The target is a glutaredoxin domain-containing protein from Microthrixaceae.

Target sequence: MSDHHPPHAEAQSQDPAEVDDTERFVEFYWRPGCPFCMSLKHGLARAGIEMLPFNIWDDQRAADTVRSAAGGNETVPTVGFGGDFLVNPRPAEVLNLIATHDPEWAAELLGAETSKRRWFKRG

Starting nanobody sequence, numbered sequentially along the chain: QVQLVETGGGLVQAGGSLRLSCAASGSTFSNYNMGWFRQAPGKEREFVATIRPRRGKTYYADSVKGRFTISRDNGKNMVYLQMHSLKPEDTAIYYCAAGPGAGRFTEDSVDYWGQGTQVTVSS

The two are predicted to dock like this:
């Protein structure tokens, strides 16, 4: 009989071998002056997709990551999630990548989008 | 360019406490997984603790749970490791580490390492 206290969400009790989640961000690789980067940034924001931005001009390892993903070029925007990368994606493609690795997060994102349309929010 | 510099190591009696600090340079510190690894003489480097970007979830090796606390101050670009109830087996060089935020935090995923600071726990 343990506690009737509602547990605090996920006290950090797991060992490092089991840590491969779980904060729900995509990696967003960009550079200053990139119009496609700004367009995707806005599209992801509208979709409720939180991003960790990496400016490839300021971070050599970020640039290296993009080169590996883009076949040797520093093509941005590039989005990473779950160890996979998308070069110059549309927001829908980013949602599909999220769904591959974190289906619950993708469902939450789609549910929030549908609720903004109101007709879906049946009660 | 991310650079990591550890301070706060030293000699302490068993049962004592130390606080390690890691100063990070670079404009994107807040988007990194930050953590600590340690290496005792004659042993492989092992994971100690990590703190995720943004929401700051923390994860610990079983050997340090309940005794060590990792924290970060993104405004000062600092990561801390508060160590209590130190044991002789905690003797090691402690390394600050940074890696991309959306993946596992393992030695292979670390992008940037500090130079290390020695912690010696005497009986």
């Amino acid at each position: 009989m343990s506690d009737h206290h509602p547990p605090h969400a996920e006290a950090q009790s797991q060992d490092p071998a089991e840590v491969d989640d779980t904060e729900r961000f995509v990696e967003f690789y960009w550079r200053p002056g990139c119009p496609f980067c700004m367009s995707l940034k806005h599209g992801l924001a509208r979709a409720g997709i939180e991003m960790l931005p990496f400016n490839i001009w300021d971070d050599q390892r970020a640039a290296d990551t993009v080169r590996s993903a883009a076949g040797g070029n520093e093509t941005v925007p590039t989005v990473g999630f779950g160890g996979d990368f998308l070069v110059n994606p549309r927001p829908a493609e980013v949602l599909n990548l999220i769904a591959t690795h974190d289906p619950e997060w993708a469902a939450e994102l789609l549910g929030a989008e549908t609720s903004k349309r109101r007709w879906f929010k049946r009660g | 360019q991310v650079q990591l510099v550890e301070t706060g190591g030293g000699l302490v009696q068993a049962g004592g406490s130390l606080r390690l600090s890691c100063a990070a340079s670079g404009s994107t510190f807040s988007n990194y997984n930050m953590g600590w690894f340690r290496q005792a003489p004659g042993k492989e480097r092992e994971f100690v603790a990590t703190i995720r970007p943004r929401r700051g979830k923390t994860y610990y090796a079983d050997s340090v749970k309940g005794r060590f606390t990792i924290s970060r101050d993104n405004g000062k670009n600092m990561v801390y490791l508060q160590m209590h109830s130190l044991k002789p087996e905690d003797t090691a060089i402690y390394y600050c580490a940074a890696g991309p935020g959306a993946g596992r935090f393992t030695e292979d995923s670390v992008d940037y390492w500090g130079q290390g600071t020695q912690v010696t726990v005497s009986s």

All structures and binding effects described here are computed predictions, not experimental measurements.

The first mutant changes the binder's asparagine 31 to glutamine, arginine 55 to histidine, tyrosine 59 to lysine and arginine 104 to isoleucine. Predicted binding is weaker, so the starting design remains the baseline. There, binder Asn31 in CDR1 hydrogen-bonds to the backbone of target Pro53. In CDR2, Arg55 forms a salt bridge with target Glu50, and Tyr59 hydrogen-bonds to target Thr22. A mostly neutral histidine would probably weaken the salt bridge, but the mutant cannot be placed reliably and no change can be singled out.

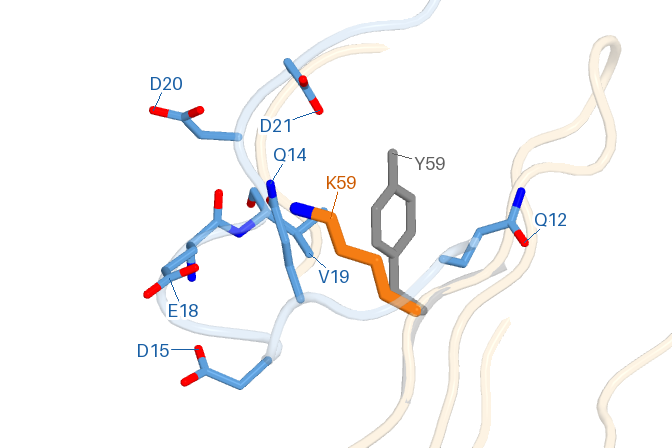
Tyrosine 59 to lysine, overlaid on the earlier pose near target Glu18, Val19 and Asp20, with the old side chain gray, the new one orange and target residues blue. In every panel, a dashed line is a polar contact in that particular model; the text counts only contacts that most of the models share.

In the binder's CDR3, the second mutant changes glycine 101 to proline, alanine 102 to glycine, glycine 103 to histidine and aspartate 111 to asparagine. Predicted binding is much stronger, and this becomes the baseline. Where Gly101 only grazes the surface, Pro101 rests against target Phe25, Glu27, Leu52 and Phe54. Gly102 retains a backbone hydrogen bond to target Glu27, while His103 adds its own and lies against target Gly83 and Phe85. Asn111 still contacts target Arg61, though without the earlier backbone hydrogen bond, and in the shifted pose binder Arg54 loses its bond to the backbone of target Met51. Better coverage of nonpolar surface plausibly outweighs these losses, although the credit belongs to the changes jointly.

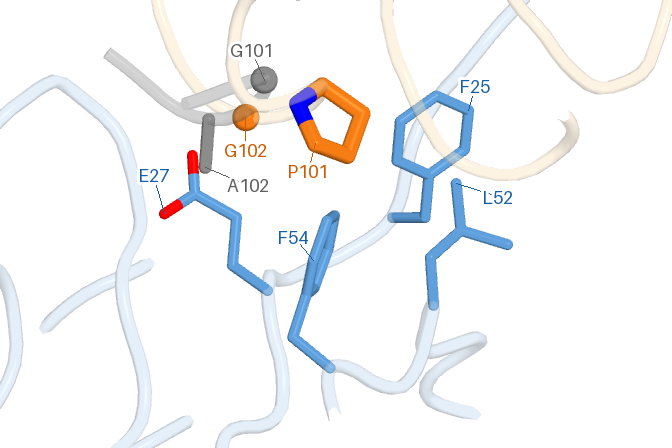
Glycine 101 to proline and alanine 102 to glycine, with target Phe25, Glu27, Leu52 and Phe54.

Changing binder tyrosine 59 to glutamine and glycine 102 to tyrosine reduces predicted binding. Position 59 contributes little contact in either form. Tyr102 exchanges the backbone hydrogen bond to target Glu27 for bonds to the backbones of target Glu23 and Phe25, but the binder moves and its Pro53 leaves target Phe25 and Leu52. The large ring appears to gain local contacts at the expense of hydrophobic packing elsewhere.

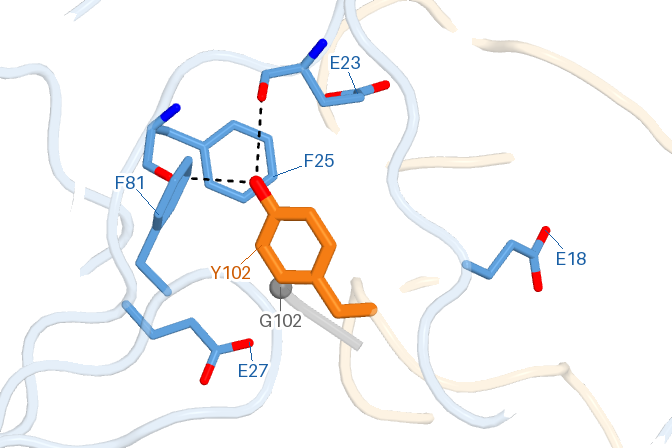
Glycine 102 to tyrosine, with target Glu23, Phe25 and Glu27.

The next mutant, asparagine 31 to tryptophan in CDR1, is expected to be a much weaker binder. Asn31 fits against target Leu52 and Phe54 while bonding to the backbone of target Pro53; with tryptophan, no dependable complex emerges. The indole is probably too large to reproduce this close polar contact.

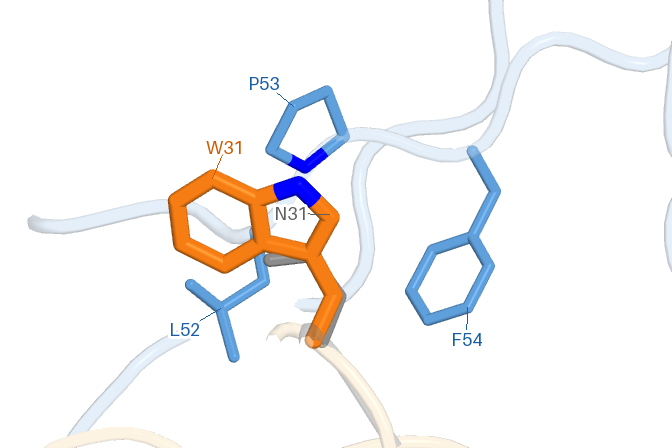
Asparagine 31 to tryptophan, overlaid on the earlier pose beside target Leu52, Pro53 and Phe54.

A change of arginine 104 to proline in CDR3 is disfavored by the calculation. Arg104 only brushes target Gln14, proline makes no lasting contact, and binder Arg54 even regains its bond to the backbone of target Met51. The contacts do not explain the decline, though proline may constrain the loop unfavorably.

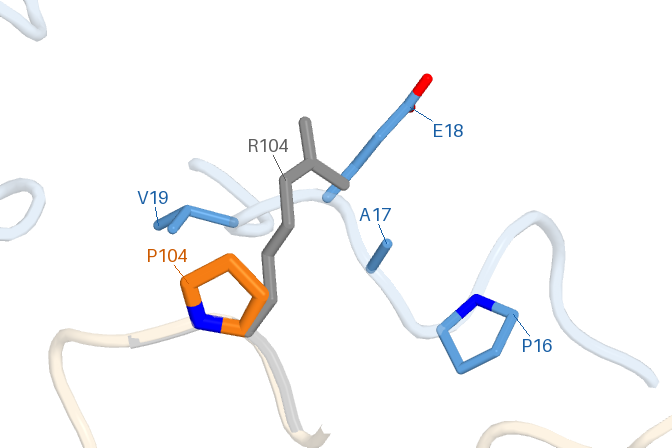
Arginine 104 to proline near target Pro16 to Val19, with the old binder overlaid on the new pose.

When the change is arginine 104 to phenylalanine, predicted binding is improved, and the mutant becomes the baseline. Binder Phe104 has no persistent partner on the target, so direct contact again offers no explanation. An effect on the shape of CDR3 is possible and would be compatible with the proline result.

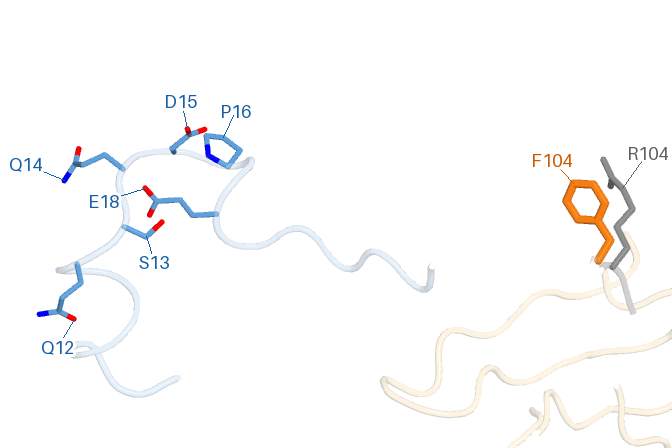
Arginine 104 to phenylalanine, with target Gln12 to Pro16 and Glu18.

Threonine 28 to methionine in CDR1 is then combined with proline 100 to arginine in CDR3. Predicted binding is stronger, and both changes are carried forward. Met28 lies against target Asp59, giving up threonine's hydrogen bond to that residue and its contact with target Phe54. Arg100, like the proline, sits against target Glu27, while the pose adjusts and binder His103 loses its hydrogen bond there. A positive charge may suit this acidic surface, but no new salt bridge is seen and the two contributions cannot be separated.

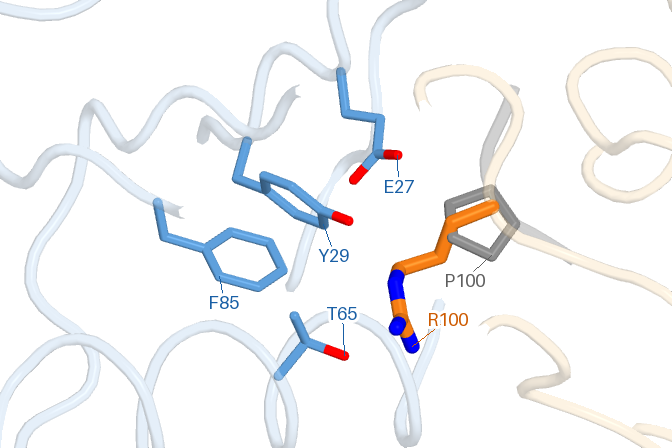
Proline 100 to arginine near target Glu27, Tyr29, Thr65 and Phe85, with the old binder overlaid on the new pose.

With tyrosine 32 to tryptophan in CDR1, predicted binding is greatly reduced. Binder Tyr32 both leans on target Phe54 and hydrogen-bonds to target Asp59, whereas the mutant has no well-defined placement. Tryptophan remains aromatic, but its larger ring and differently positioned donor probably cannot serve both partners.

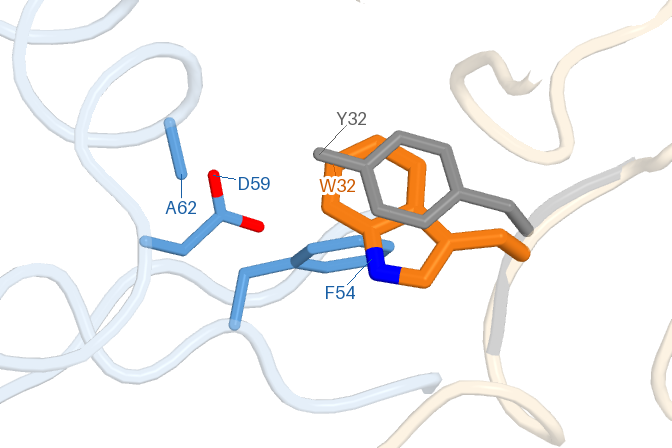
Tyrosine 32 to tryptophan, overlaid on the earlier pose beside target Phe54, Asp59 and Ala62.

Another mutant changes proline 53 to glutamate and glycine 56 to isoleucine in CDR2, with asparagine 111 to histidine and tyrosine 112 to leucine in CDR3. It is strongly disfavored by the calculation, which finds no reliable arrangement. In the baseline, binder Pro53 covers target Phe25 and Leu52, Gly56 skims target Glu23, and Asn111 and Tyr112 engage target Arg61. Glutamate would bring charge onto a nonpolar patch, and leucine cannot supply Tyr112's hydrogen bond to target Asp59. Either could contribute, but neither is tested alone.

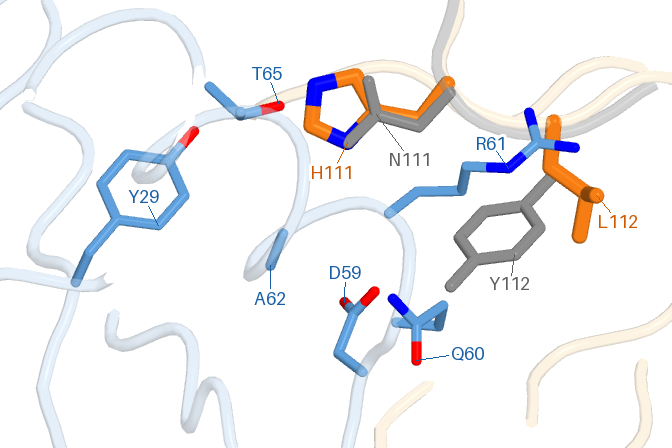
Asparagine 111 to histidine and tyrosine 112 to leucine, overlaid on the earlier pose near target Asp59, Gln60 and Arg61.

Changing asparagine 31 to tyrosine and tyrosine 32 to histidine makes predicted binding much weaker. The original binder residues both touch target Phe54 and bond, respectively, to the target's Pro53 backbone and Asp59. The mutant's position is uncertain, but enlarging one side chain while shortening its neighbor may disturb both bonds.

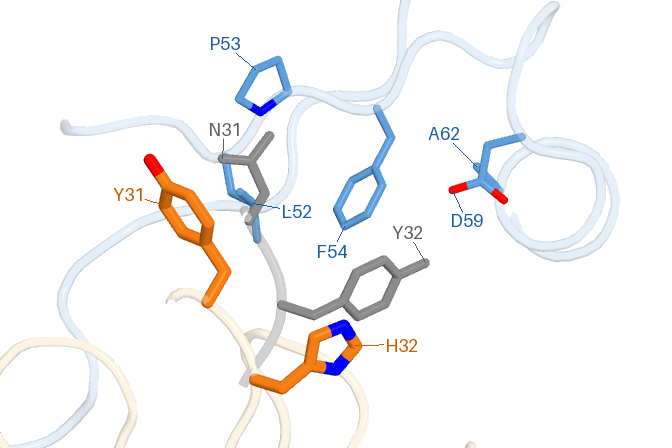
Asparagine 31 to tyrosine and tyrosine 32 to histidine, with target Leu52, Pro53, Phe54 and Asp59.

A mutant pairing tyrosine 32 to phenylalanine with phenylalanine 104 to tyrosine is expected to be a far weaker binder. It yields no trustworthy complex. Binder Phe32 lacks the hydroxyl needed to bond to target Asp59, which is the likelier cause. Position 104 cannot be excluded, since it affects the predictions even without steady contact.

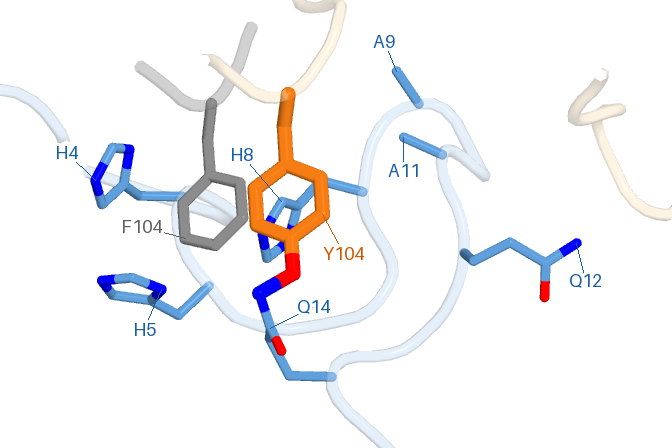
Phenylalanine 104 to tyrosine, with target residues including His8, Ala11, Gln12 and Gln14.

For proline 53 to valine in CDR2 together with threonine 106 to leucine in CDR3, predicted binding is reduced. Valine preserves contact with target Phe25 and Leu52, and position 106 has no stable partner before or after. As the pose moves, binder Arg54 gains packing against target Glu50, but binder Arg52 loses target Phe25 and its bond to the target's Glu23 backbone, and binder Lys57 leaves Glu23. Proline may therefore help position its neighbors, although the change at 106 could also matter.

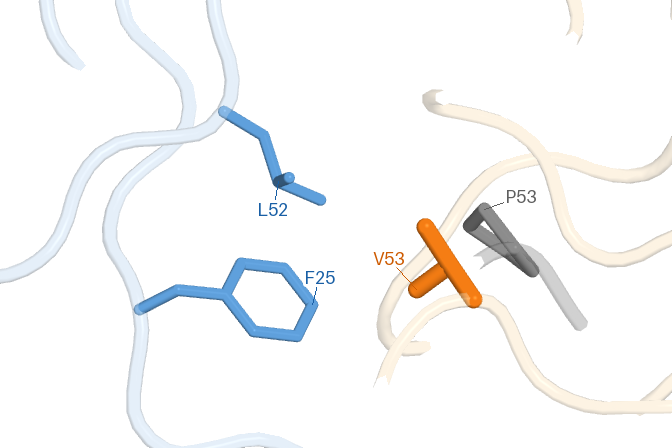
Proline 53 to valine, with target Phe25 and Leu52.

The next mutant changes binder tyrosine 32 to phenylalanine, tyrosine 59 to glutamate, proline 101 to leucine and phenylalanine 105 to leucine. Predicted binding is far weaker, and the binding geometry is unresolved. Tyr59 and Phe105 have no steady contacts in the baseline, but the other changes remove the hydroxyl that bonds to target Asp59 and the compact ring against target Leu52 and Phe54. The result agrees with the earlier Phe32 mutant without isolating that change.

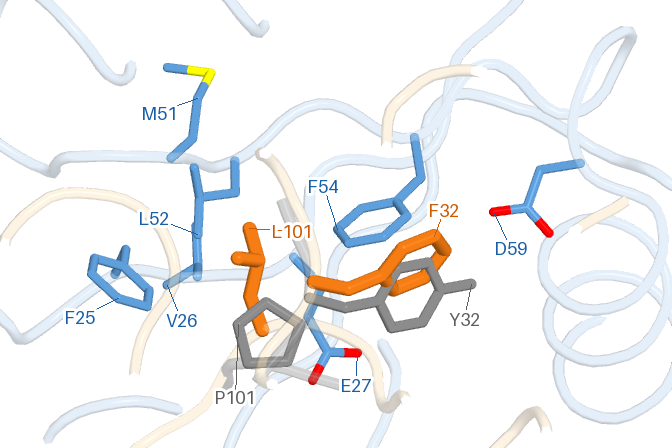
Proline 101 to leucine and tyrosine 32 to phenylalanine, overlaid on the earlier pose near target Glu27, Leu52, Phe54 and Asp59.

On its own, phenylalanine 105 to glycine in CDR3 is disfavored by the calculation. Neither residue consistently touches the target, yet the binder repositions: its Arg52 loses target Phe25 and the bond to the target's Glu23 backbone, and its Arg100 leaves target Glu27. This suggests that Phe105 supports the loop in a way that small, flexible glycine cannot.

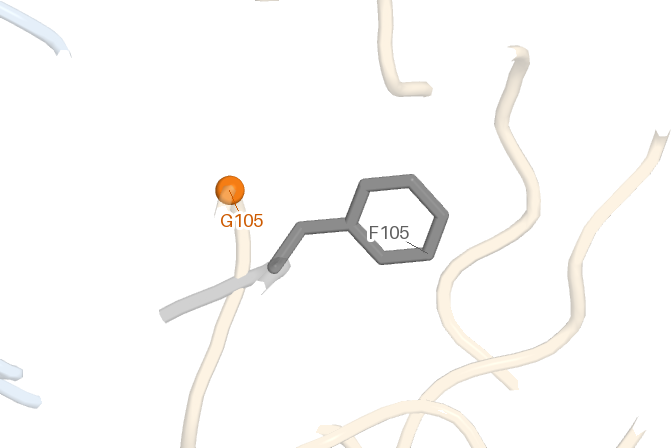
Phenylalanine 105 to glycine, with the old binder overlaid on the new pose and no target residue near enough to draw.

When binder arginine 100 to glutamine accompanies phenylalanine 104 to leucine, predicted binding is sharply reduced. No convincing complex is obtained. Glutamine removes the positive charge beside target Glu27, and leucine removes an aromatic ring that may shape CDR3; either loss, or both, could be responsible.

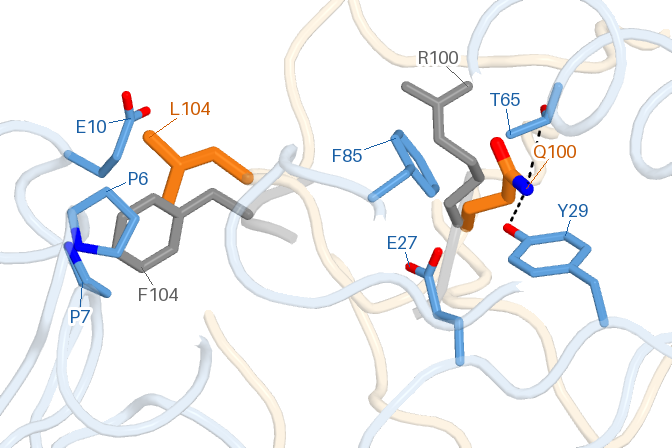
Arginine 100 to glutamine and phenylalanine 104 to leucine, with target residues including Glu27, Tyr29, Thr65 and Phe85.

The best design overall is thus the baseline carrying Met28, Arg100, Pro101, Gly102, His103, Phe104 and Asn111. Its predicted binding is much stronger than that of the starting nanobody, and its interface is modelled with confidence.

Final sequence: QVQLVETGGGLVQAGGSLRLSCAASGSMFSNYNMGWFRQAPGKEREFVATIRPRRGKTYYADSVKGRFTISRDNGKNMVYLQMHSLKPEDTAIYYCAAGRPGHFFTEDSVNYWGQGTQVTVSS

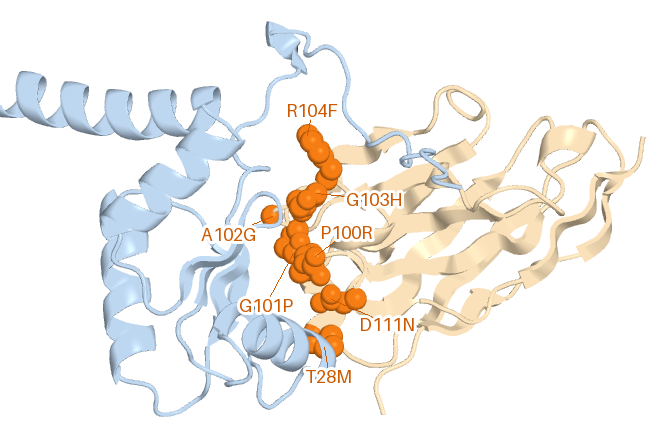
The whole final complex, with the target pale blue, the binder pale orange and side chains that differ from the start as orange spheres.

The predictions favor a binder that covers the target's hydrophobic Phe25, Leu52 and Phe54 with compact side chains, here prolines at 53 and 101, and surrounds them with matched polar groups. Binder position 31 suits a small amide that reaches the target backbone, and positions 32 and 112 suit tyrosines that bond to target Asp59, with Asn111 and Tyr112 also holding target Arg61. Basic binder residues meet the acidic rim: Arg54 pairs with target Glu50, Arg52, Arg55 and Lys57 lie against target Glu23, and Arg100 against target Glu27. Glycine at 102 lets the binder backbone bond to target Glu27 and Gly82, with His103 alongside, while phenylalanines at 104 and 105 appear to help indirectly.

The calculations disfavor tryptophan at binder position 31 or 32, proline at 104 and glycine at 105. From combined changes, and so less certainly, they also argue against removing the Tyr32 hydroxyl, placing a bulky ring at 102, or replacing the binder's Pro53, Arg100, Pro101 or Tyr112.